Our target is TsaE from Pseudomonadota, a bacterial protein that helps make the tRNA modification threonylcarbamoyladenosine. The site we are looking at is a helical stretch that mixes acidic and aromatic side chains, together with the loops around it.

Here is the target sequence: MTKGHTYNIDELADLAQLSGQFLKELSVGDVVFLSGDLGAGKTTFCQMLLQAAGVTEPVKSPTYALYNHYQINKKSFIHMDLYRLSDPEELYFLDIEWILNGEHIVLIEWPTKGHGVLPTPDWHLKFDWTNQKRTLTIT

And here is the starting design, a minibinder of 72 residues: DDEFYRLLEEGLEALERGEDAEEYLRRLFRIARDFRRRYLRKIRYDRRYREIYEEYKRLYQEFRILYYEANR

A model of the two together, with the target as the first chain:
């Protein structure tokens, strides 16, 4: 997968293929921002990526808890959803220093809610839903 | 009579009564945030400050979970 490219994700099979391909590009400690409106495919992409990584338990939405942690063999994944974050400094209450200590692959939905506290990501996935088309841009 | 624990108790009572507890959630956050801002260095190097901060964080997060469960 190439940074700067835009992919069509109108079908669930497109999301499944792209999430599996993207998983192969990830290194331990990578921080991934997922931005885009509701219904654009962010959560589904994260669920499919975690399933491709070997998560067999139901992947629950982290919207209320703000994050979930998954340990799969020697890989650690953290899936954050900051939609309901009330203030960026609330991240300090979640042990953000541990979350971002370089030992986890971190997937963060709604990253703008954490502006001022979150670092520059290693990857920024931009999900768009315009003109009845869903696209994913990887940067 | 720590303001944090008083607000927590009042907020839990509000949740139990089905009342809007959003202002309690906001105030508990502010107290914990302001404690961190003021004592960041002491939290790192002084066990007493660190334990207070860890307790504020834990209690805030527990209250937050209850708040969102009540407002589902």
């Amino acid at each position: 997968m190439t940074k700067g490219h835009t992919y069509n994700i109108d079908e669930l099979a497109d999301l499944a293929q792209l999430s599996g391909q993207f998983l192969k590009e990830l290194s331990v400690g990578d921080v991934v921002f997922l931005s885009g409106d509701l219904g654009a495919g962010k959560t589904t992409f994260c669920q499919m990526l975690l399933q491709a990584a070997g998560v067999t338990e139901p992947v629950k939405s982290p919207t209320y808890a703000l994050y979930n942690h998954y340990q799969i063999n020697k890989k650690s994944f953290i899936h954050m959803d900051l939609y309901r974050l009330s203030d960026p400094e609330e991240l300090y209450f979640l042990d953000i220093e541990w979350i971002l200590n370089g030992e986890h692959i971190v997937l963060i939905e709604w990253p703008t809610k954490g502006h001022g506290v979150l670092p520059t990501p290693d990857w920024h996935l931009k999900f768009d839903w315009t003109n009845q088309k869903r696209t994913l841009t990887i940067t | 009579d720590d303001e944090f624990y008083r607000l927590l108790e009042e907020g839990l009572e509000a949740l139990e009564r089905g009342e809007d507890a959003e202002e309690y959630l906001r105030r508990l956050f502010r107290i914990a945030r302001d404690f961190r801002r003021r004592y960041l260095r002491k939290i790192r190097y002084d066990r007493r400050y660190r334990e207070i901060y860890e307790e504020y964080k834990r209690l805030y997060q527990e209250f937050r979970i209850l708040y969102y469960e009540a407002n589902r």

Every structure and every effect on binding here is a computational model's best guess, and none of it has been measured.

The binder starts with its second and third helices against the site. Its F29, A32, Y53, K57 and Y60 gather around the target's F93, while its R33, R37 and R64 pair with the target's D87, E89 and E90. We compare each variant with the best design so far, which I call the parent sequence.

We begin with K57Y, in the binder's third helix, where the lysine rests against the target's F93. After this replacement, the predicted affinity is lower. The model cannot place the variant with confidence, so we can only suspect that a rigid ring fits less well here than a flexible chain. The lysine stays.

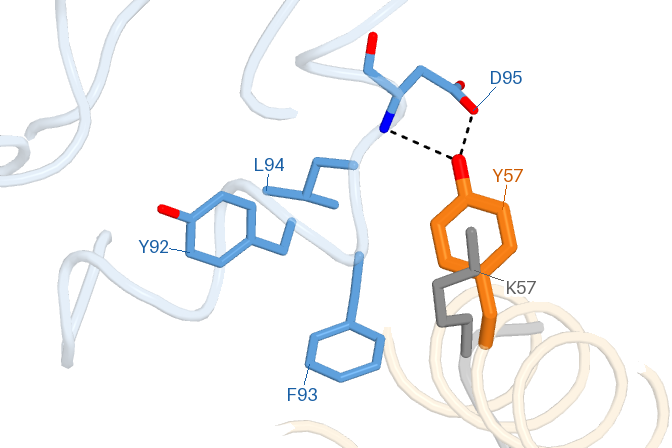
K57Y is shown with the old side chain in gray, the new one in orange, and the target's Y92, F93, L94 and D95 in blue. Dashes in these pictures mark polar contacts in a single prediction; the text follows the consensus of the predictions, so the two can differ.

Along the same helix, R64W replaces an arginine that pairs with the target's E90, touches L66 and hydrogen bonds to the backbone of Y64 and R84. For this variant, the computed affinity improves greatly. The tryptophan lies against the target's L85, E90 and L94. The binder's Y60 and Q61 now reach L94 too, and its R36 reaches F93. Covering the target's leucines with a broad ring apparently outweighs the lost polar bonds, and W64 joins the parent sequence.

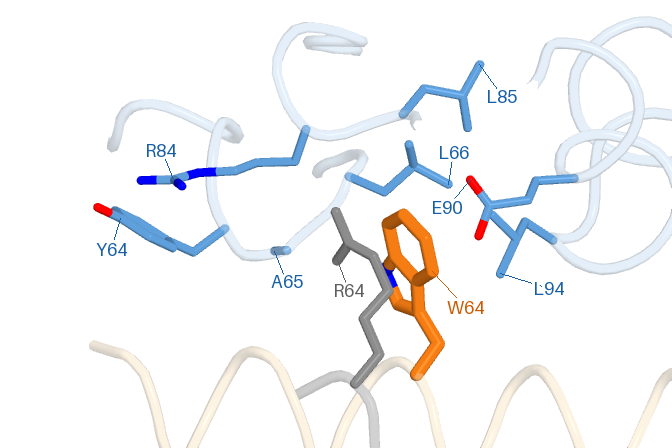
R64W is shown among target residues including L66, R84, L85, E90 and L94.

Now take R33P with K57Q. In the second helix, R33 pairs with the target's D87 and touches E89, while K57 contacts the target's F93 and, in this parent, pairs with E97. Here's what the two do in the model: they lower affinity sharply. No reliable pose emerges, and we keep neither. Proline disrupts helices, which makes it the natural suspect, though it is not tested alone.

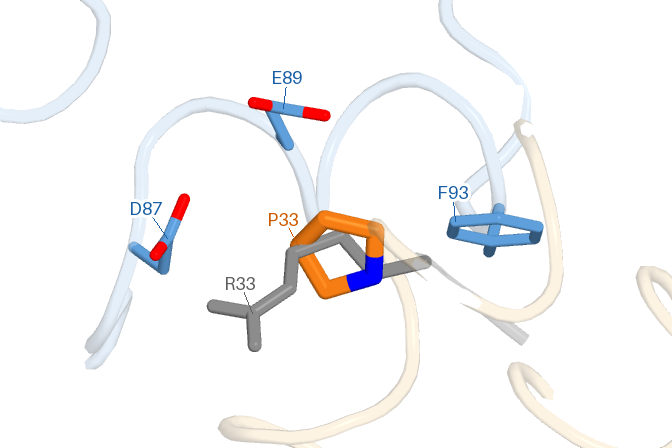
R33P is overlaid on the parent's pose, beside the target's D87, E89 and F93.

R36L and Y53A change one residue on each contacting helix. Both original side chains touch the target's F93, and R36 also touches its Y92. Modelled affinity following these replacements turns out much lower, with no trustworthy placement. The shorter side chains may leave the target's aromatic rings uncovered, but we cannot divide the blame. The parent sequence stands.

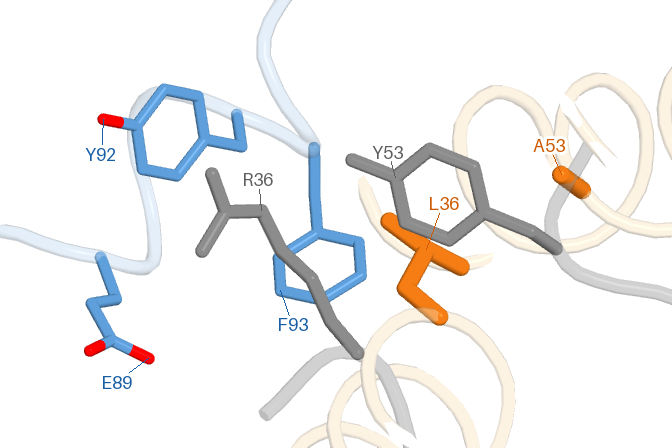
R36L and Y53A appear with the target's E89, Y92 and F93.

Next, R37N replaces the second-helix arginine paired with the target's E89, and W64S replaces the tryptophan lying on its L85, E90 and L94. Predicted affinity for this variant goes far down, and we set it aside. There is no dependable pose to inspect, but giving up a salt bridge and a large nonpolar surface together is a plausible cause.

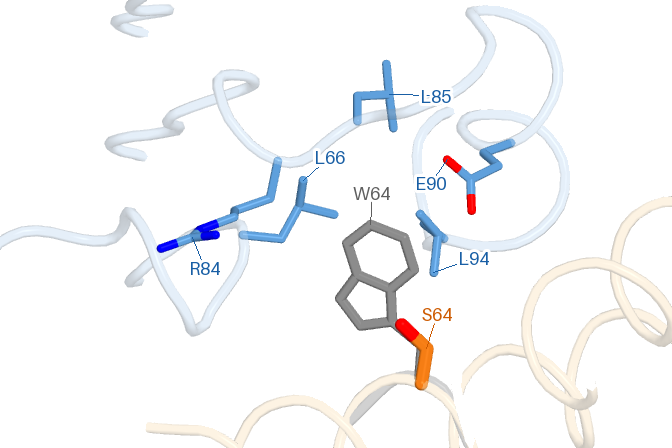
W64S is laid onto the parent's pose, near the target's L66, L85, E90 and L94.

Consider R33I, R36M, R37N and K57F together. The three arginines contact the target's D87, E89, Y92 and F93 between them, and the lysine contacts its F93 and E97. After these replacements, the expected affinity is much lower. The binder adopts a different pose, with I33 on the target's Y83, M36 on T63, Y64 and R84, F57 on S61 and T63, and N37 without a steady partner. Removing four positive charges probably spoils the match to the acidic patch. None is kept.

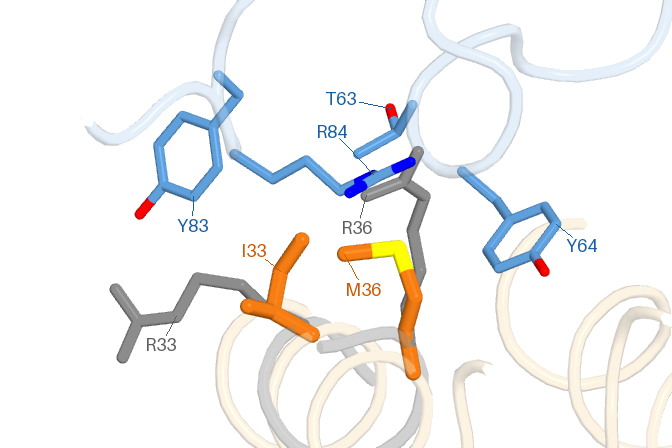
R36M and R33I are shown with the target's T63, Y64, Y83 and R84, with the parent laid onto the new pose.

What about F29Y with R37N? The second helix's F29 nestles among the target's D87, E89, E90 and F93, and R37 pairs with that same E89. For this variant, the predicted affinity declines steeply. Y29 keeps those neighbors and adds hydrogen bonds to D87 and the E90 backbone, N37 hydrogen bonds to E89, and the binder's R33 loses touch with E89. The missing salt bridge or the cost of burying a hydroxyl could be responsible, but the contacts don't settle it. We stay with the parent.

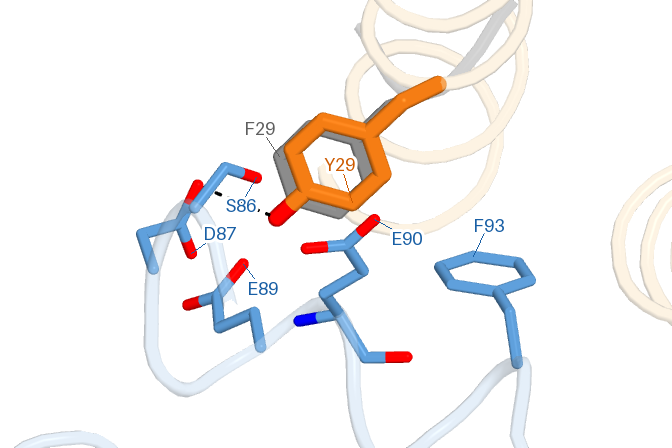
F29Y is drawn with the target's S86, D87, E89, E90 and F93.

In the third helix, we now combine I52R with K57Q. I52 has no steady target contact, while K57 lies on the target's F93 and pairs with E97. Here's what this does to the binder: it raises predicted affinity. Q57 still touches F93 and hydrogen bonds to the target's E97 and Y92 backbone, whereas R52 finds no lasting partner. A slim amide seems suited to this partly polar spot, although the arginine may contribute through overall charge. The binder's W64 also trades the target's L85 and E90 for L66. Both replacements enter the parent sequence.

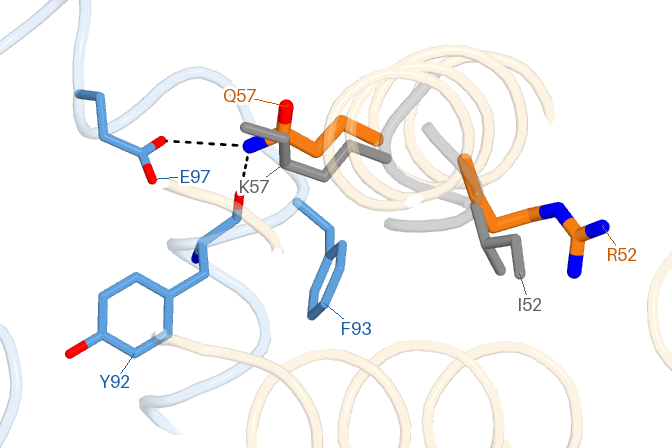
K57Q and I52R are shown with the target's Y92, F93 and E97.

I65Y changes another third-helix residue with no consistent target contact. Computed affinity following this replacement turns out essentially unchanged. The tyrosine reaches the target's A65, but that small contact seems to add little, so we keep the isoleucine.

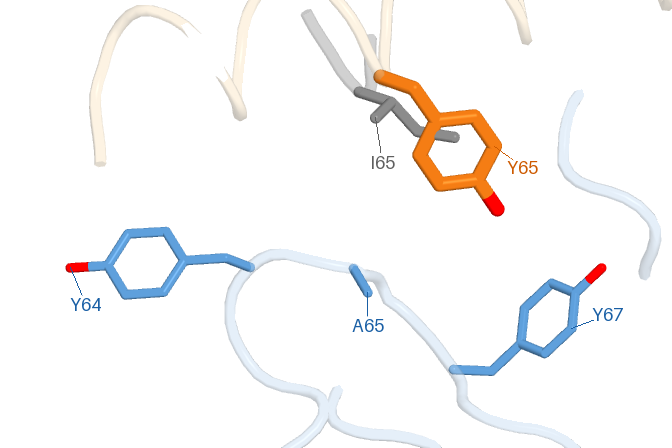
I65Y appears beside the target's Y64, A65 and Y67.

Now we take R33H, Q57W, Q61Y and R72M at once. R33 touches the target's E89, and Q57 its Y92, F93 and E97. In the third helix, Q61 touches the target's L94 and hydrogen bonds to D95, while the terminal R72 rests on its Y64. Predicted affinity goes down a long way, and the variant, with no convincing pose, is dropped. Bulky rings may crowd the places where the glutamines make hydrogen bonds, though any of the four could be at fault.

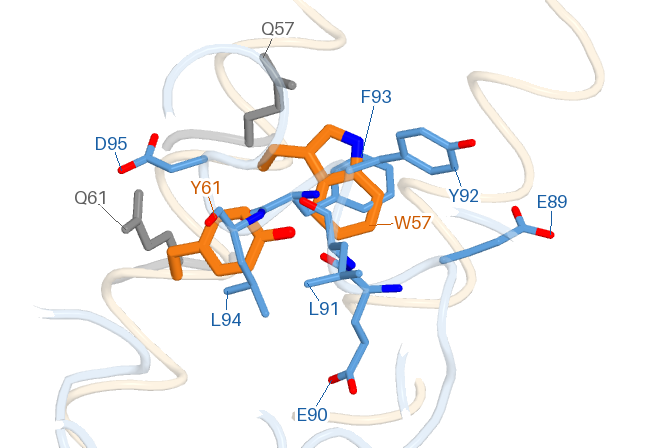
Q61Y and Q57W are overlaid on the parent's pose, along target residues E89 through D95.

F29N, on its own, replaces the ring sitting among the target's D87, E89, E90 and F93. After this replacement, the modelled affinity is far lower, and the binder's position becomes uncertain. A small polar amide presumably cannot supply the ring's broad nonpolar surface. F29 stays.

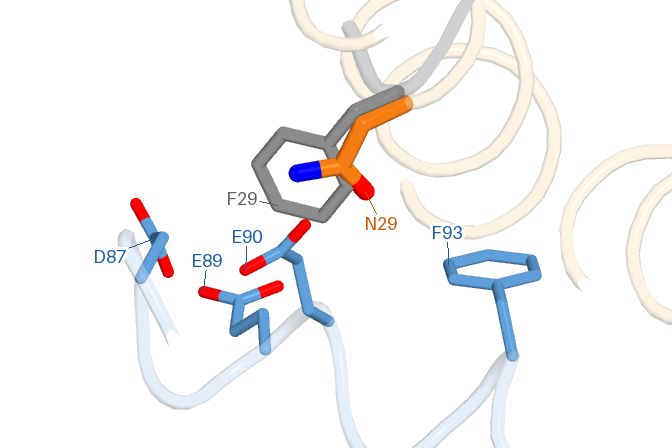
F29N is placed on the parent's pose, with the target's D87, E89, E90 and F93.

E55R reverses a charge at a third-helix position with no regular partner on the target. For this variant, the expected affinity holds about steady. The arginine finds no partner either, suggesting that extra positive charge is not enough by itself. The parent is unchanged.

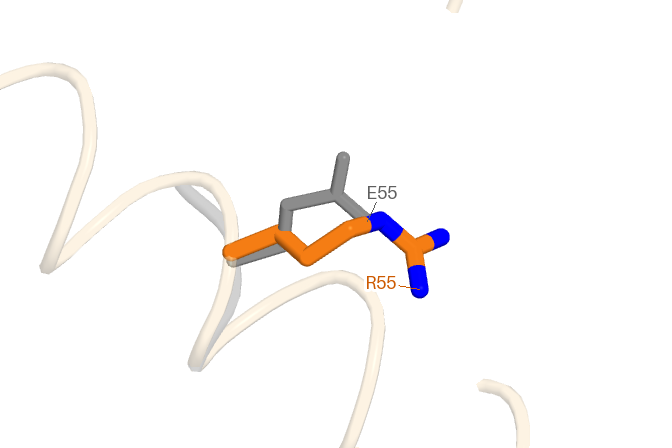
E55R is shown with no target residue close enough to draw.

Back in the second helix, F29L and A32G alter two residues touching the target's F93, with F29 also meeting its D87, E89 and E90. Here's what the pair does: it lowers computed affinity greatly. L29 retains only E90 and F93, G32 hardly grazes F93, and the binder's R36 loses that ring too. The pocket around F93 probably loosens, and glycine may also destabilize the helix. We keep neither.

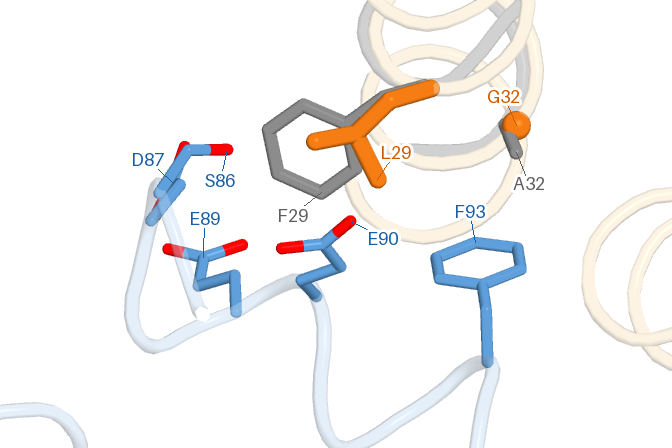
F29L and A32G are drawn with the target's S86, D87, E89, E90 and F93.

Then come L25R, I65Y, Y68N and R72P. Neither L25, in the second helix, nor I65 steadily contacts the target. Y68, late in the third helix, lies against the target's R84 and bonds to its backbone, and R72 touches the target's Y64. Predicted affinity following these replacements turns out higher. R25 forms a salt bridge with the target's E90 and a hydrogen bond with S86. Y65 touches the target's A65 and bonds to its backbone, N68 and the backbone of the binder's N71 both bond to R84, and P72 stays on Y64. Meanwhile, the binder's Y60 loses the target's L94. The new polar bonds plausibly explain the gain, and since I65Y alone changes little, it probably depends on the others. All four enter the parent sequence.

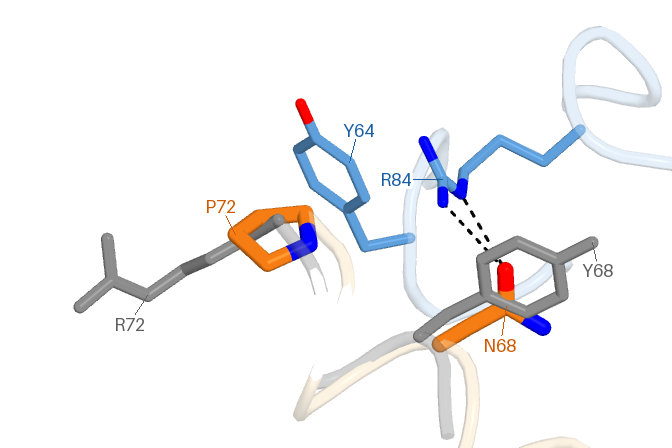
Y68N and R72P appear with the target's Y64 and R84.

R33E and Q61I replace the arginine touching the target's E89 and the glutamine contacting its L94 and D95. Predicted affinity for this variant goes down sharply, and no pose is credible. A glutamate would likely be repelled by the acidic patch, and an isoleucine side chain cannot hydrogen bond to D95, so either could matter. Both are discarded.

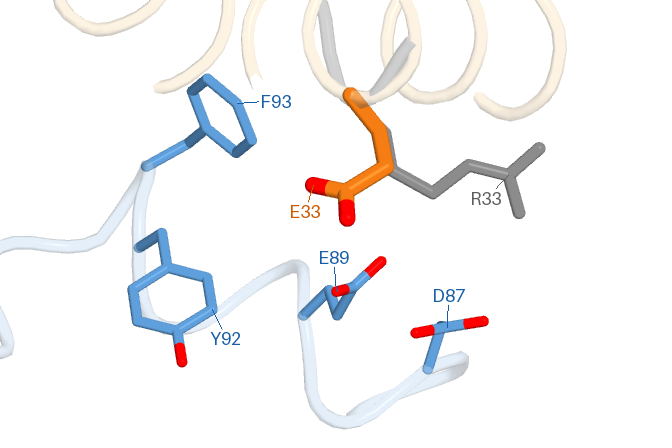
R33E is superimposed on the parent's pose, near the target's D87, E89, Y92 and F93.

D1M and A32V change the binder's first residue, which has no stable target contact, and the alanine against the target's F93. After these replacements, the computed affinity is lower. M1 gains no partner and V32 still touches F93, so the contacts offer no clear explanation. Perhaps branched valine fits the space, or the helix, less comfortably. We keep the parent.

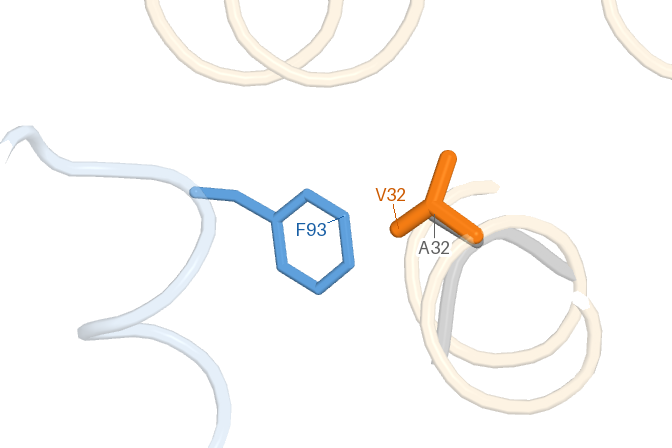
A32V is shown against the target's F93.

Our best design, then, carries L25R, I52R, K57Q, R64W, I65Y, Y68N and R72P. Its interface is modelled with confidence, and it is predicted to bind far better than the start.

Here is its sequence: DDEFYRLLEEGLEALERGEDAEEYRRRLFRIARDFRRRYLRKIRYDRRYRERYEEYQRLYQEFWYLYNEANP

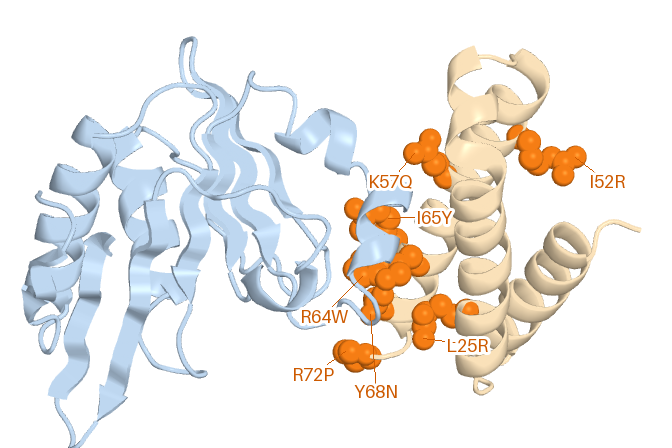
The whole final complex has the target in pale blue, the binder in pale orange, and side chains that differ from the start as orange spheres.

So what does this target want? The predictions favor a snug enclosure for its F93, built from the binder's aromatic F29, Y53 and Y60, a small A32 and the long side chain of R36. They favor tryptophan at binder position 64, against the target's L66 and L94, which is the clearest gain from a single replacement.

Around that core, they favor binder arginines at 25, 33 and 37 facing the acidic patch, glutamines at 57 and 61 bonding to the target's Y92 backbone and D95, and a hydrogen bonding residue at 68 for its R84, although this evidence comes mostly from combined replacements. They argue against shrinking the binder residues around the target's F93, putting an aromatic ring at position 57, placing proline or glycine in the second helix, and removing or reversing the positive charges that face the target's acids.